Q: The target is an AraC family transcriptional regulator from Betaproteobacteria: MFLLLTYTRLGTDDIDKLQRARDLMQSHMDRALTIAYLSAAVGMNECKFKQGFRELFGAPPHRFLQELRMRRAWTLLESGSRVAQAAYAVGYEHPANFSVAFTRYFGRTPKSVR

The starting antibody Fv, numbered sequentially along each chain, is: VH: QVQLQESGPGLVAPSQSLSITCTVSGFSLTEYLVNWVRQPPGKGLEWLGMISGDGSTYYNSALKSRLSISKDNSKSQVFLKMNSLHTDDTARYYCAREEDNALDYWGQGTTVTVSS VL: DIVLTQSPASLSASVGETVTITCRASGNIESYLAWYQQKQGKSPQLLVYYADELADGVPSRFSGSGSGTQYSLKINSLQPDDFGSYYCQHAYTASMTFGGGTKLEIK

This is the structural model for those sequences.
Amino acid sequence: MFLLLTYTRLGTDDIDKLQRARDLMQSHMDRALTIAYLSAAVGMNECKFKQGFRELFGAPPHRFLQELRMRRAWTLLESGSRVAQAAYAVGYEHPANFSVAFTRYFGRTPKSVR
Amino acid sequence: QVQLQESGPGLVAPSQSLSITCTVSGFSLTEYLVNWVRQPPGKGLEWLGMISGDGSTYYNSALKSRLSISKDNSKSQVFLKMNSLHTDDTARYYCAREEDNALDYWGQGTTVTVSS
Amino acid sequence: DIVLTQSPASLSASVGETVTITCRASGNIESYLAWYQQKQGKSPQLLVYYADELADGVPSRFSGSGSGTQYSLKINSLQPDDFGSYYCQHAYTASMTFGGGTKLEIK
Repeated sequence: MFLLLTYTRLGTDDIDKLQRARDLMQSHMDRALTIAYLSAAVGMNECKFKQGFRELFGAPPHRFLQELRMRRAWTLLESGSRVAQAAYAVGYEHPANFSVAFTRYFGRTPKSVR
Repeated sequence: QVQLQESGPGLVAPSQSLSITCTVSGFSLTEYLVNWVRQPPGKGLEWLGMISGDGSTYYNSALKSRLSISKDNSKSQVFLKMNSLHTDDTARYYCAREEDNALDYWGQGTTVTVSS
Repeated sequence: DIVLTQSPASLSASVGETVTITCRASGNIESYLAWYQQKQGKSPQLLVYYADELADGVPSRFSGSGSGTQYSLKINSLQPDDFGSYYCQHAYTASMTFGGGTKLEIK
């Protein structure tokens, strides 16, 4: 008896679209990646996009993007990037706001990781 | 079980300094941020500042010159100091734990009255 | 600094009604917004974080929504225990400012 994973309300086309949105987040995290932009880029309405993304990836799109940005920032800082360079690379226009967000996420300043 | 408890002086004279201790249990001060918030009688909440796991501090820009936040990780204590008190500093003072960019656990607060 | 403007400052409603409280930010806060409930004489309690995530133990009749500069807290089917003050707060910058509060009173 094979148990198929129960598919939620997502069809195969929807899964492909959501995976493309994840790929956009990974490759373009330095850009403004709003729900409106991501959903339009993959051809989904915003409501279905948000619900489907949470179901498929286990987190809302904005939380998922924050995690990607913070993990990338950590890697850049560990390898010696300046704080401002890490901030810009992960999509923050203002290094001070990045430093606050990073400290809130990890409990440590960006400088402490360099 | 996560708990925070504030202990302060109660009544303080104007121009003096305020010192409040926040004692925490159920979590490590090296892993979580702690924030200070106050509430004047009958008024809204005002964020004062925070201290991160590694001891970095951020302060409310309007109060920055008078505030100091520090901690002792081994005693599970966070300290708030405010200098040059004015009667407008009369408030209930809270410490709160931060997780996920929100204050998920609050102490019961301690009332500080600044009066001659 | 980012300023949060809550509306309304107060409202009266009956048990069983649905109410909506709004929070407008003076700049984009990218969903770094939390909602708190404070009952008379008690400490604030977290209801919602990251604009639309319910905190543990919060009834599903509470919901948060919004993005950018516009955010809302909706309370369906008000219960007697829901009356009190509500505050929004952002965590987008170093200064975690609160909204001015909304007092929800029983009619």

A: All structures and changes in binding here are predictions, not measurements.

Q: What happens with VH E98Y, VL Y32E and VL T93I?

A: VH E98 forms a salt bridge with target R104, which also hydrogen-bonds to the VL T93 backbone. VL Y32 grazes target Q66 and Y92. Computed binding goes down sharply, with no reliable pose. Losing the arginine's charge partner may contribute.

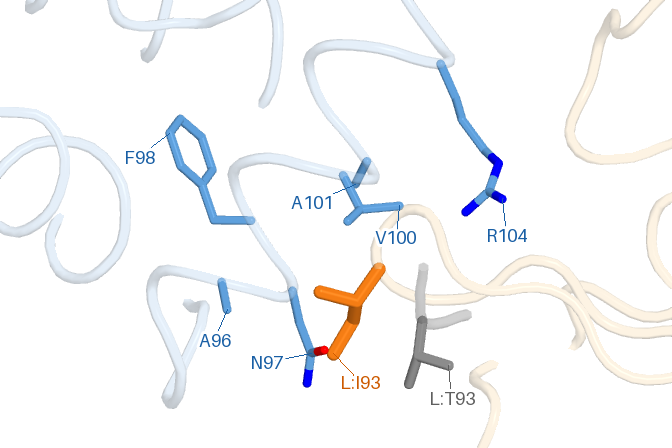
VL T93I is overlaid on the template pose near target V100 and R104, with the old side chain gray, the new orange and the target blue. In every panel, a dashed line is a polar contact in that particular model; the description keeps to bonds found in a majority of the models.

Q: And VH Y58H with VH N101D?

A: VH Y58 rests against target V100, and VH N101 hydrogen-bonds to target Q66. This candidate is predicted to bind far worse. Its placement is too uncertain to show why.

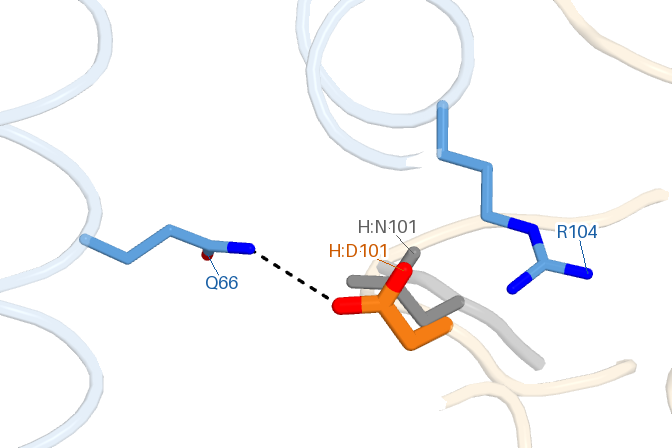
VH N101D is shown with target Q66 and R104.

Q: What about M50R, S56G and E98P in VH?

A: VH M50 and S56 brush target R104 and T109 respectively, while VH E98 pairs with that arginine. Predicted affinity is much lower, and no clear pose emerges. Removing an acid and adding positive charge plausibly repels target R104.

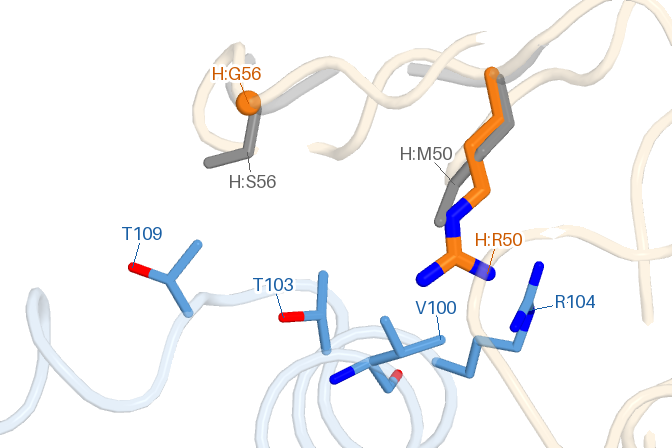
VH M50R and S56G are overlaid on the template pose near target R104 and T109.

Q: How do VH N101L and VL D52V fare?

A: VH N101 bonds to target Q66, and VL D52 just reaches target H62. The pair is predicted to be very damaging. The geometry is unresolved, but leucine's side chain cannot supply that hydrogen bond.

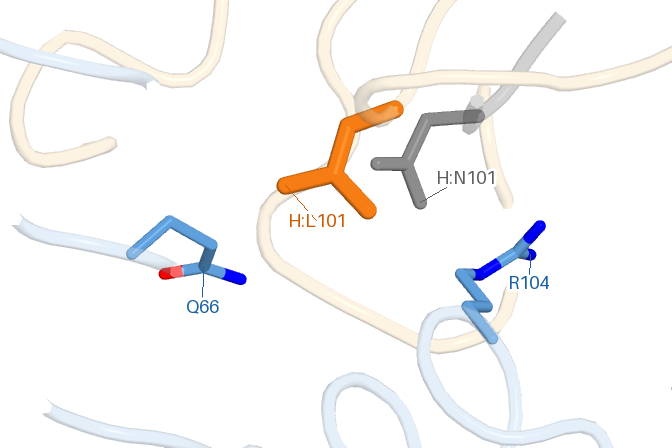
VH N101L appears beside target Q66 and R104.

Q: What of VL Y50W and T93V?

A: VL Y50 lies against target H62 and R63, and the VL T93 backbone bonds to target R104. Predicted binding is reduced. Tryptophan keeps both neighbors, but target R104 loses that bond and its packing with VL M96, the likelier cost.

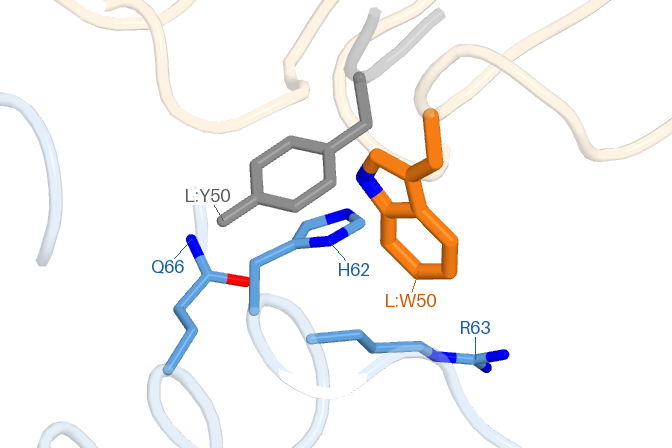
VL Y50W is shown with target H62, R63 and Q66.

Q: And VL Y92Q with VL A94D?

A: VL Y92 skims target N97, and the VL A94 backbone bonds to target R104. Computed binding drops steeply, leaving no dependable pose. Aspartate may fit poorly in alanine's space, though neither swap is isolated.

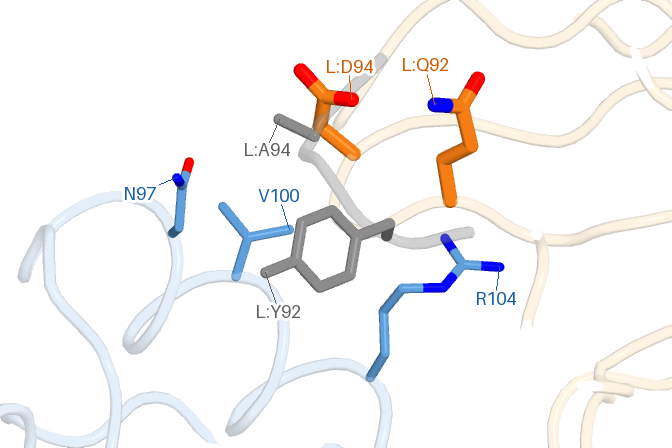
VL A94D and Y92Q appear near target N97, V100 and R104.

Q: What do VH L33N and D54E do?

A: VH L33 leans on target R104. VH D54 touches target R108 and bonds to the backbone of target G107 and T109. Predicted binding is improved, making this the template.

VH N33 now hydrogen-bonds to the target R104 backbone. VH E54 keeps the target G107 bond and trades the target T109 bond for a salt bridge with target R108. VH Y58 also gains contact with target T103. A polar amide and a longer acid seem to suit this exposed backbone and arginine.

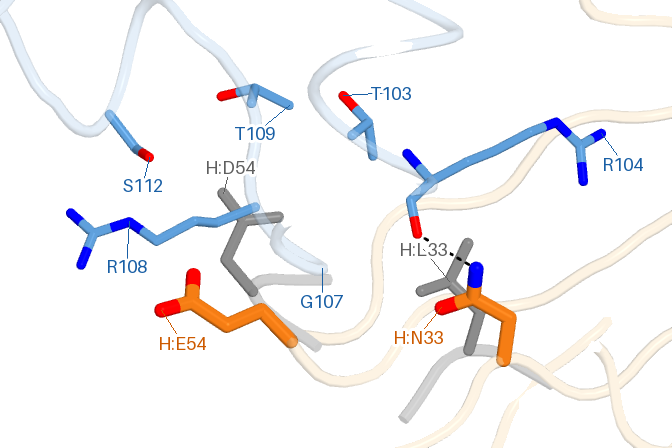
VH D54E and L33N are shown with target R104, G107, R108 and T109.

Q: How about VH S56T with VL E30D?

A: VH S56 grazes target T103 and T109, while VL E30 has no stable contact. Predicted affinity is higher, and both swaps join the template. VH T56 settles against target T103, perhaps through its added methyl group. VL D30 still lacks a steady partner.

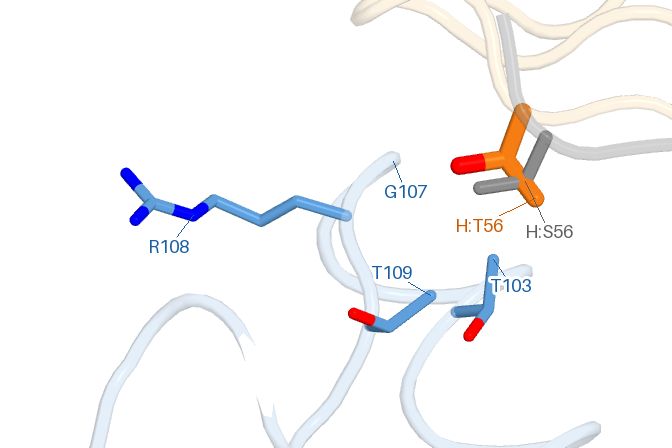
VH S56T appears near target T103 and T109.

Q: And VH L103F with VL Y50H and T93S?

A: VH L103 makes no lasting target contact. VL Y50 touches target H62 and bonds to target Q66, while VL T93 now only brushes target N97, V100 and R104. The combination is predicted to be advantageous and becomes the template.

VL H50 rests against target H62 and R63, and contacts at the other swapped positions are unchanged. VL D30 gains a salt bridge to target R69 and a backbone hydrogen bond to target H62, which VL Y32 now also touches. The smaller ring may let the neighboring loop settle closer, but any of these swaps could contribute.

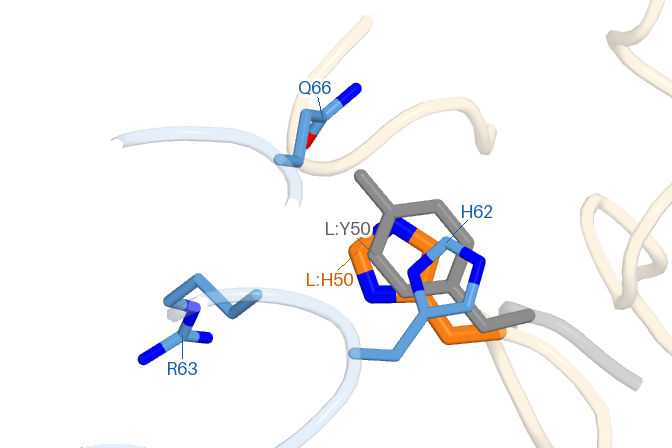
VL Y50H is shown with target H62, R63 and Q66.

Q: What happens with VH T56S and VL H50Y?

A: VH T56 contacts target T103 and T109, and VL H50 contacts target H62 and R63. Computed binding goes far down. Serine's contacts are faint, and although tyrosine bonds to target Q66, the new VL D30 and Y32 contacts vanish. That bond apparently cannot offset the losses.

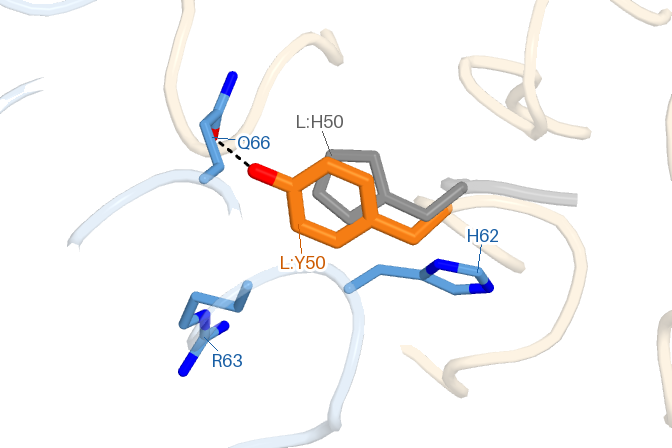
VL H50Y appears beside target H62, R63 and Q66.

Q: What about G53N, E54V and Y58S in VH?

A: VH G53 skims target G107, and VH E54 holds target G107 and R108. VH Y58 covers target V100 and T103, bonding to the latter. Predicted binding is greatly reduced, without a trustworthy pose. Lost aromatic packing or a distorted loop could be responsible.

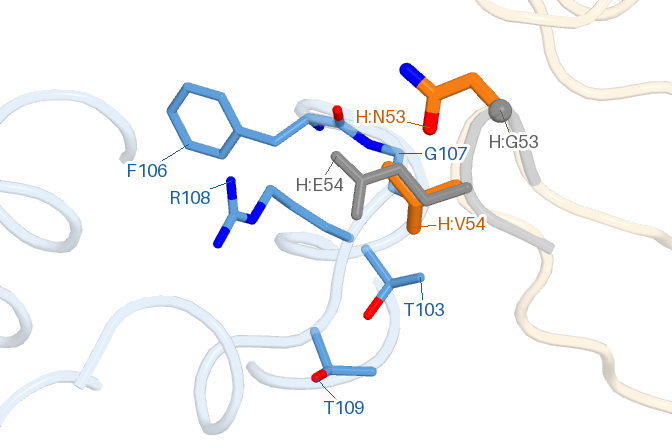
VH E54V and G53N are overlaid on the template pose near target G107 and R108.

Q: And VH M50V, VH E54Q and VL E53Q?

A: VH M50 touches target R104, and VH E54 lies along target G107 and R108. VL E53 forms a salt bridge with target R54 and touches target P60. Predicted affinity is far lower. Both VH positions keep their contacts, but the bridge disappears, along with VL links to target H62 and R69. Lost charge pairing is a plausible cause.

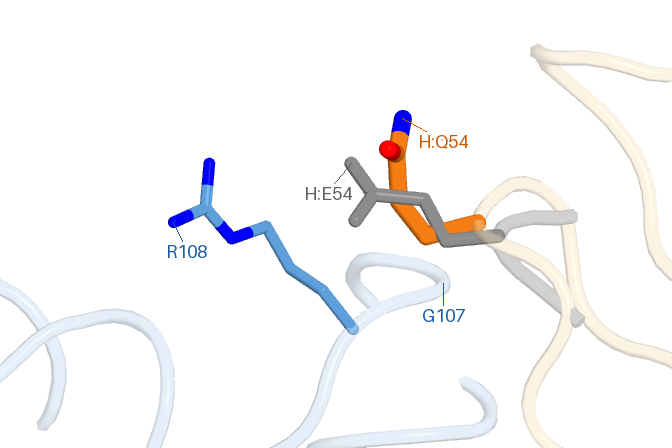
VH E54Q is shown with target G107 and R108.

Q: How do VH T56N and VL S93Y fare?

A: VH T56 sits against target T103 and T109, while VL S93 grazes target N97, V100 and R104. The candidate is predicted to bind worse. Tyrosine gains packing with target N97, but asparagine loses target T109 and VL H50 loses target R63, which may outweigh it.

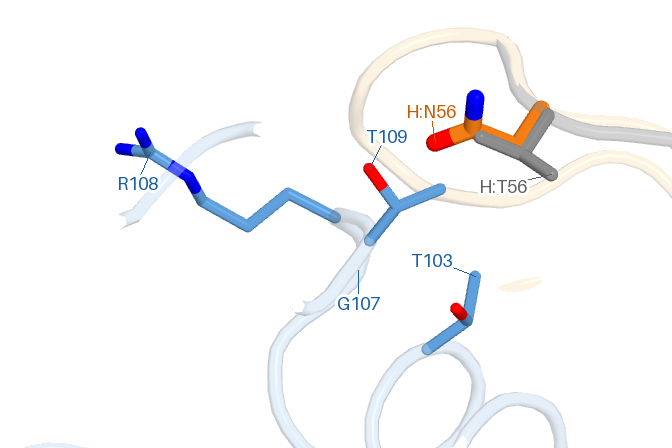
VH T56N appears near target T103 and T109.

Q: What of VL E53G and Y92R?

A: VL E53 engages target R54 and P60, and VL Y92 brushes target N97. These swaps are predicted to be strongly damaging. Glycine loses both partners, arginine makes only glancing contacts, and hydrogen bonds to target H62, Q66 and T103 are lost elsewhere. Removing the acid may loosen the wider interface.

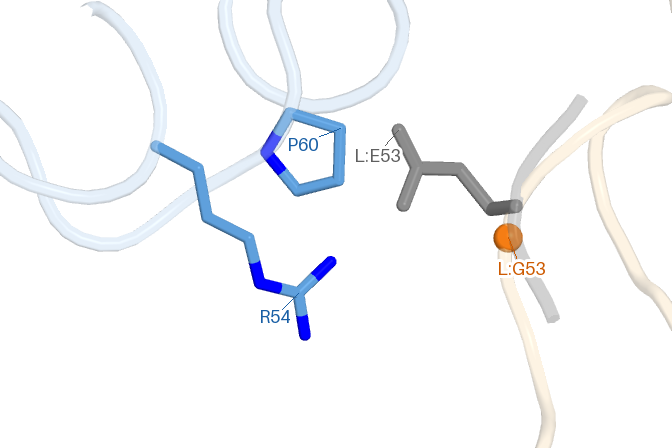
VL E53G is shown with target R54 and P60.

Q: And VL D52E with VL E53Y?

A: These acids pair with target K50 and R54 respectively. Computed binding falls sharply. VL E52 keeps its bridge, whereas VL Y53 only lies against target P60 and H62. VL D30 loses its partners, and VL Y32 loses target H62. Aromatic packing seems a poor substitute for charge here.

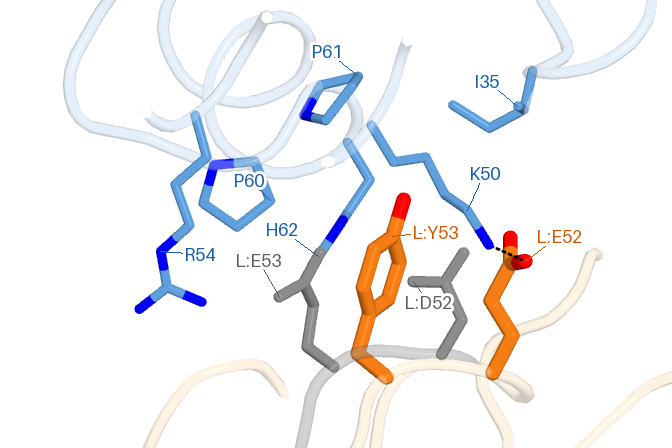
VL E53Y and D52E appear with target K50, R54, P60 and H62.

Q: What do D30R, H50Y and M96L in VL do?

A: VL D30 holds target H62 and R69, VL H50 touches target H62 and R63, and VL M96 flanks target R104. Predicted binding is reduced. VL R30 bonds to the target G91 backbone but sits near target R69, probably causing repulsion. Tyrosine keeps histidine's neighbors, leucine scarcely reaches target R104, and VL Y32 and A94 lose some packing.

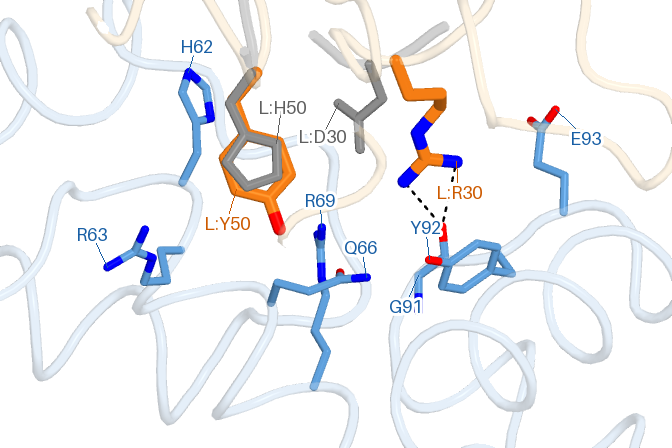
VL D30R and H50Y are shown with target H62, R63, R69 and G91.

Q: How about VH Y58T with VL Y32R?

A: VH Y58 covers target V100 and T103, and VL Y32 covers target H62 and Q66, each also making a hydrogen bond. Predicted affinity is much lower. Threonine merely grazes target R104, arginine turns to bond with target Y92, and VH N101 and VL D30 lose their bonds. The rings probably provide a fit these replacements cannot.

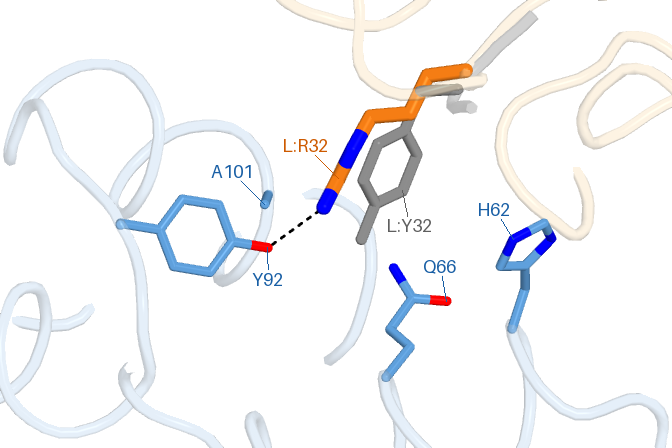
VL Y32R appears near target H62, Q66 and Y92.

Q: Which candidate is best overall?

A: The template carrying VH L33N, D54E, S56T and L103F with VL E30D, Y50H and T93S is predicted to bind far better than the start: VH: QVQLQESGPGLVAPSQSLSITCTVSGFSLTEYNVNWVRQPPGKGLEWLGMISGEGTTYYNSALKSRLSISKDNSKSQVFLKMNSLHTDDTARYYCAREEDNAFDYWGQGTTVTVSS VL: DIVLTQSPASLSASVGETVTITCRASGNIDSYLAWYQQKQGKSPQLLVYHADELADGVPSRFSGSGSGTQYSLKINSLQPDDFGSYYCQHAYSASMTFGGGTKLEIK

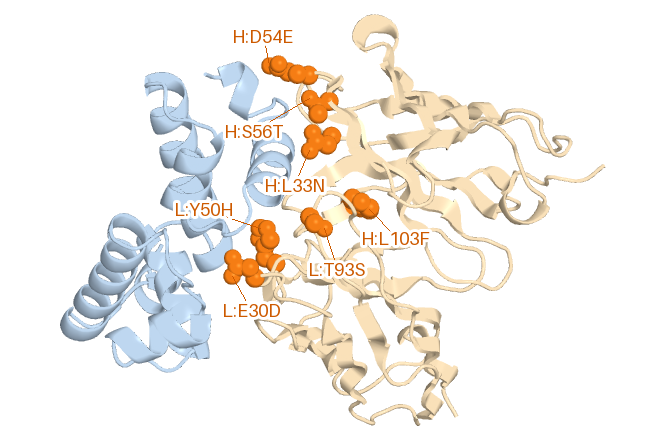
The whole complex shows the target pale blue, the binder pale orange and the swapped side chains as orange spheres.

Q: What does this target want from a binder?

A: The predictions favor acids facing its basic residues: VH E98 and D100 for target R104 and R63, and VL D30, D52 and E53 for target R69, K50 and R54. Around target R104, they favor methionines at VH 50 and VL 96, a small VL A94 and a polar VH N33. VH E54 and T56 fit the adjoining target loop. Tyrosines at VH 58 and VL 32 combine packing with hydrogen bonds, while VL H50 suits target H62 and VH N101 suits target Q66.

Because the swaps come in groups, individual preferences remain inferences. The predictions argue against removing the charge at VH 98 or VL 53, enlarging VL 50, replacing those tyrosines, or placing arginine beside the target's own.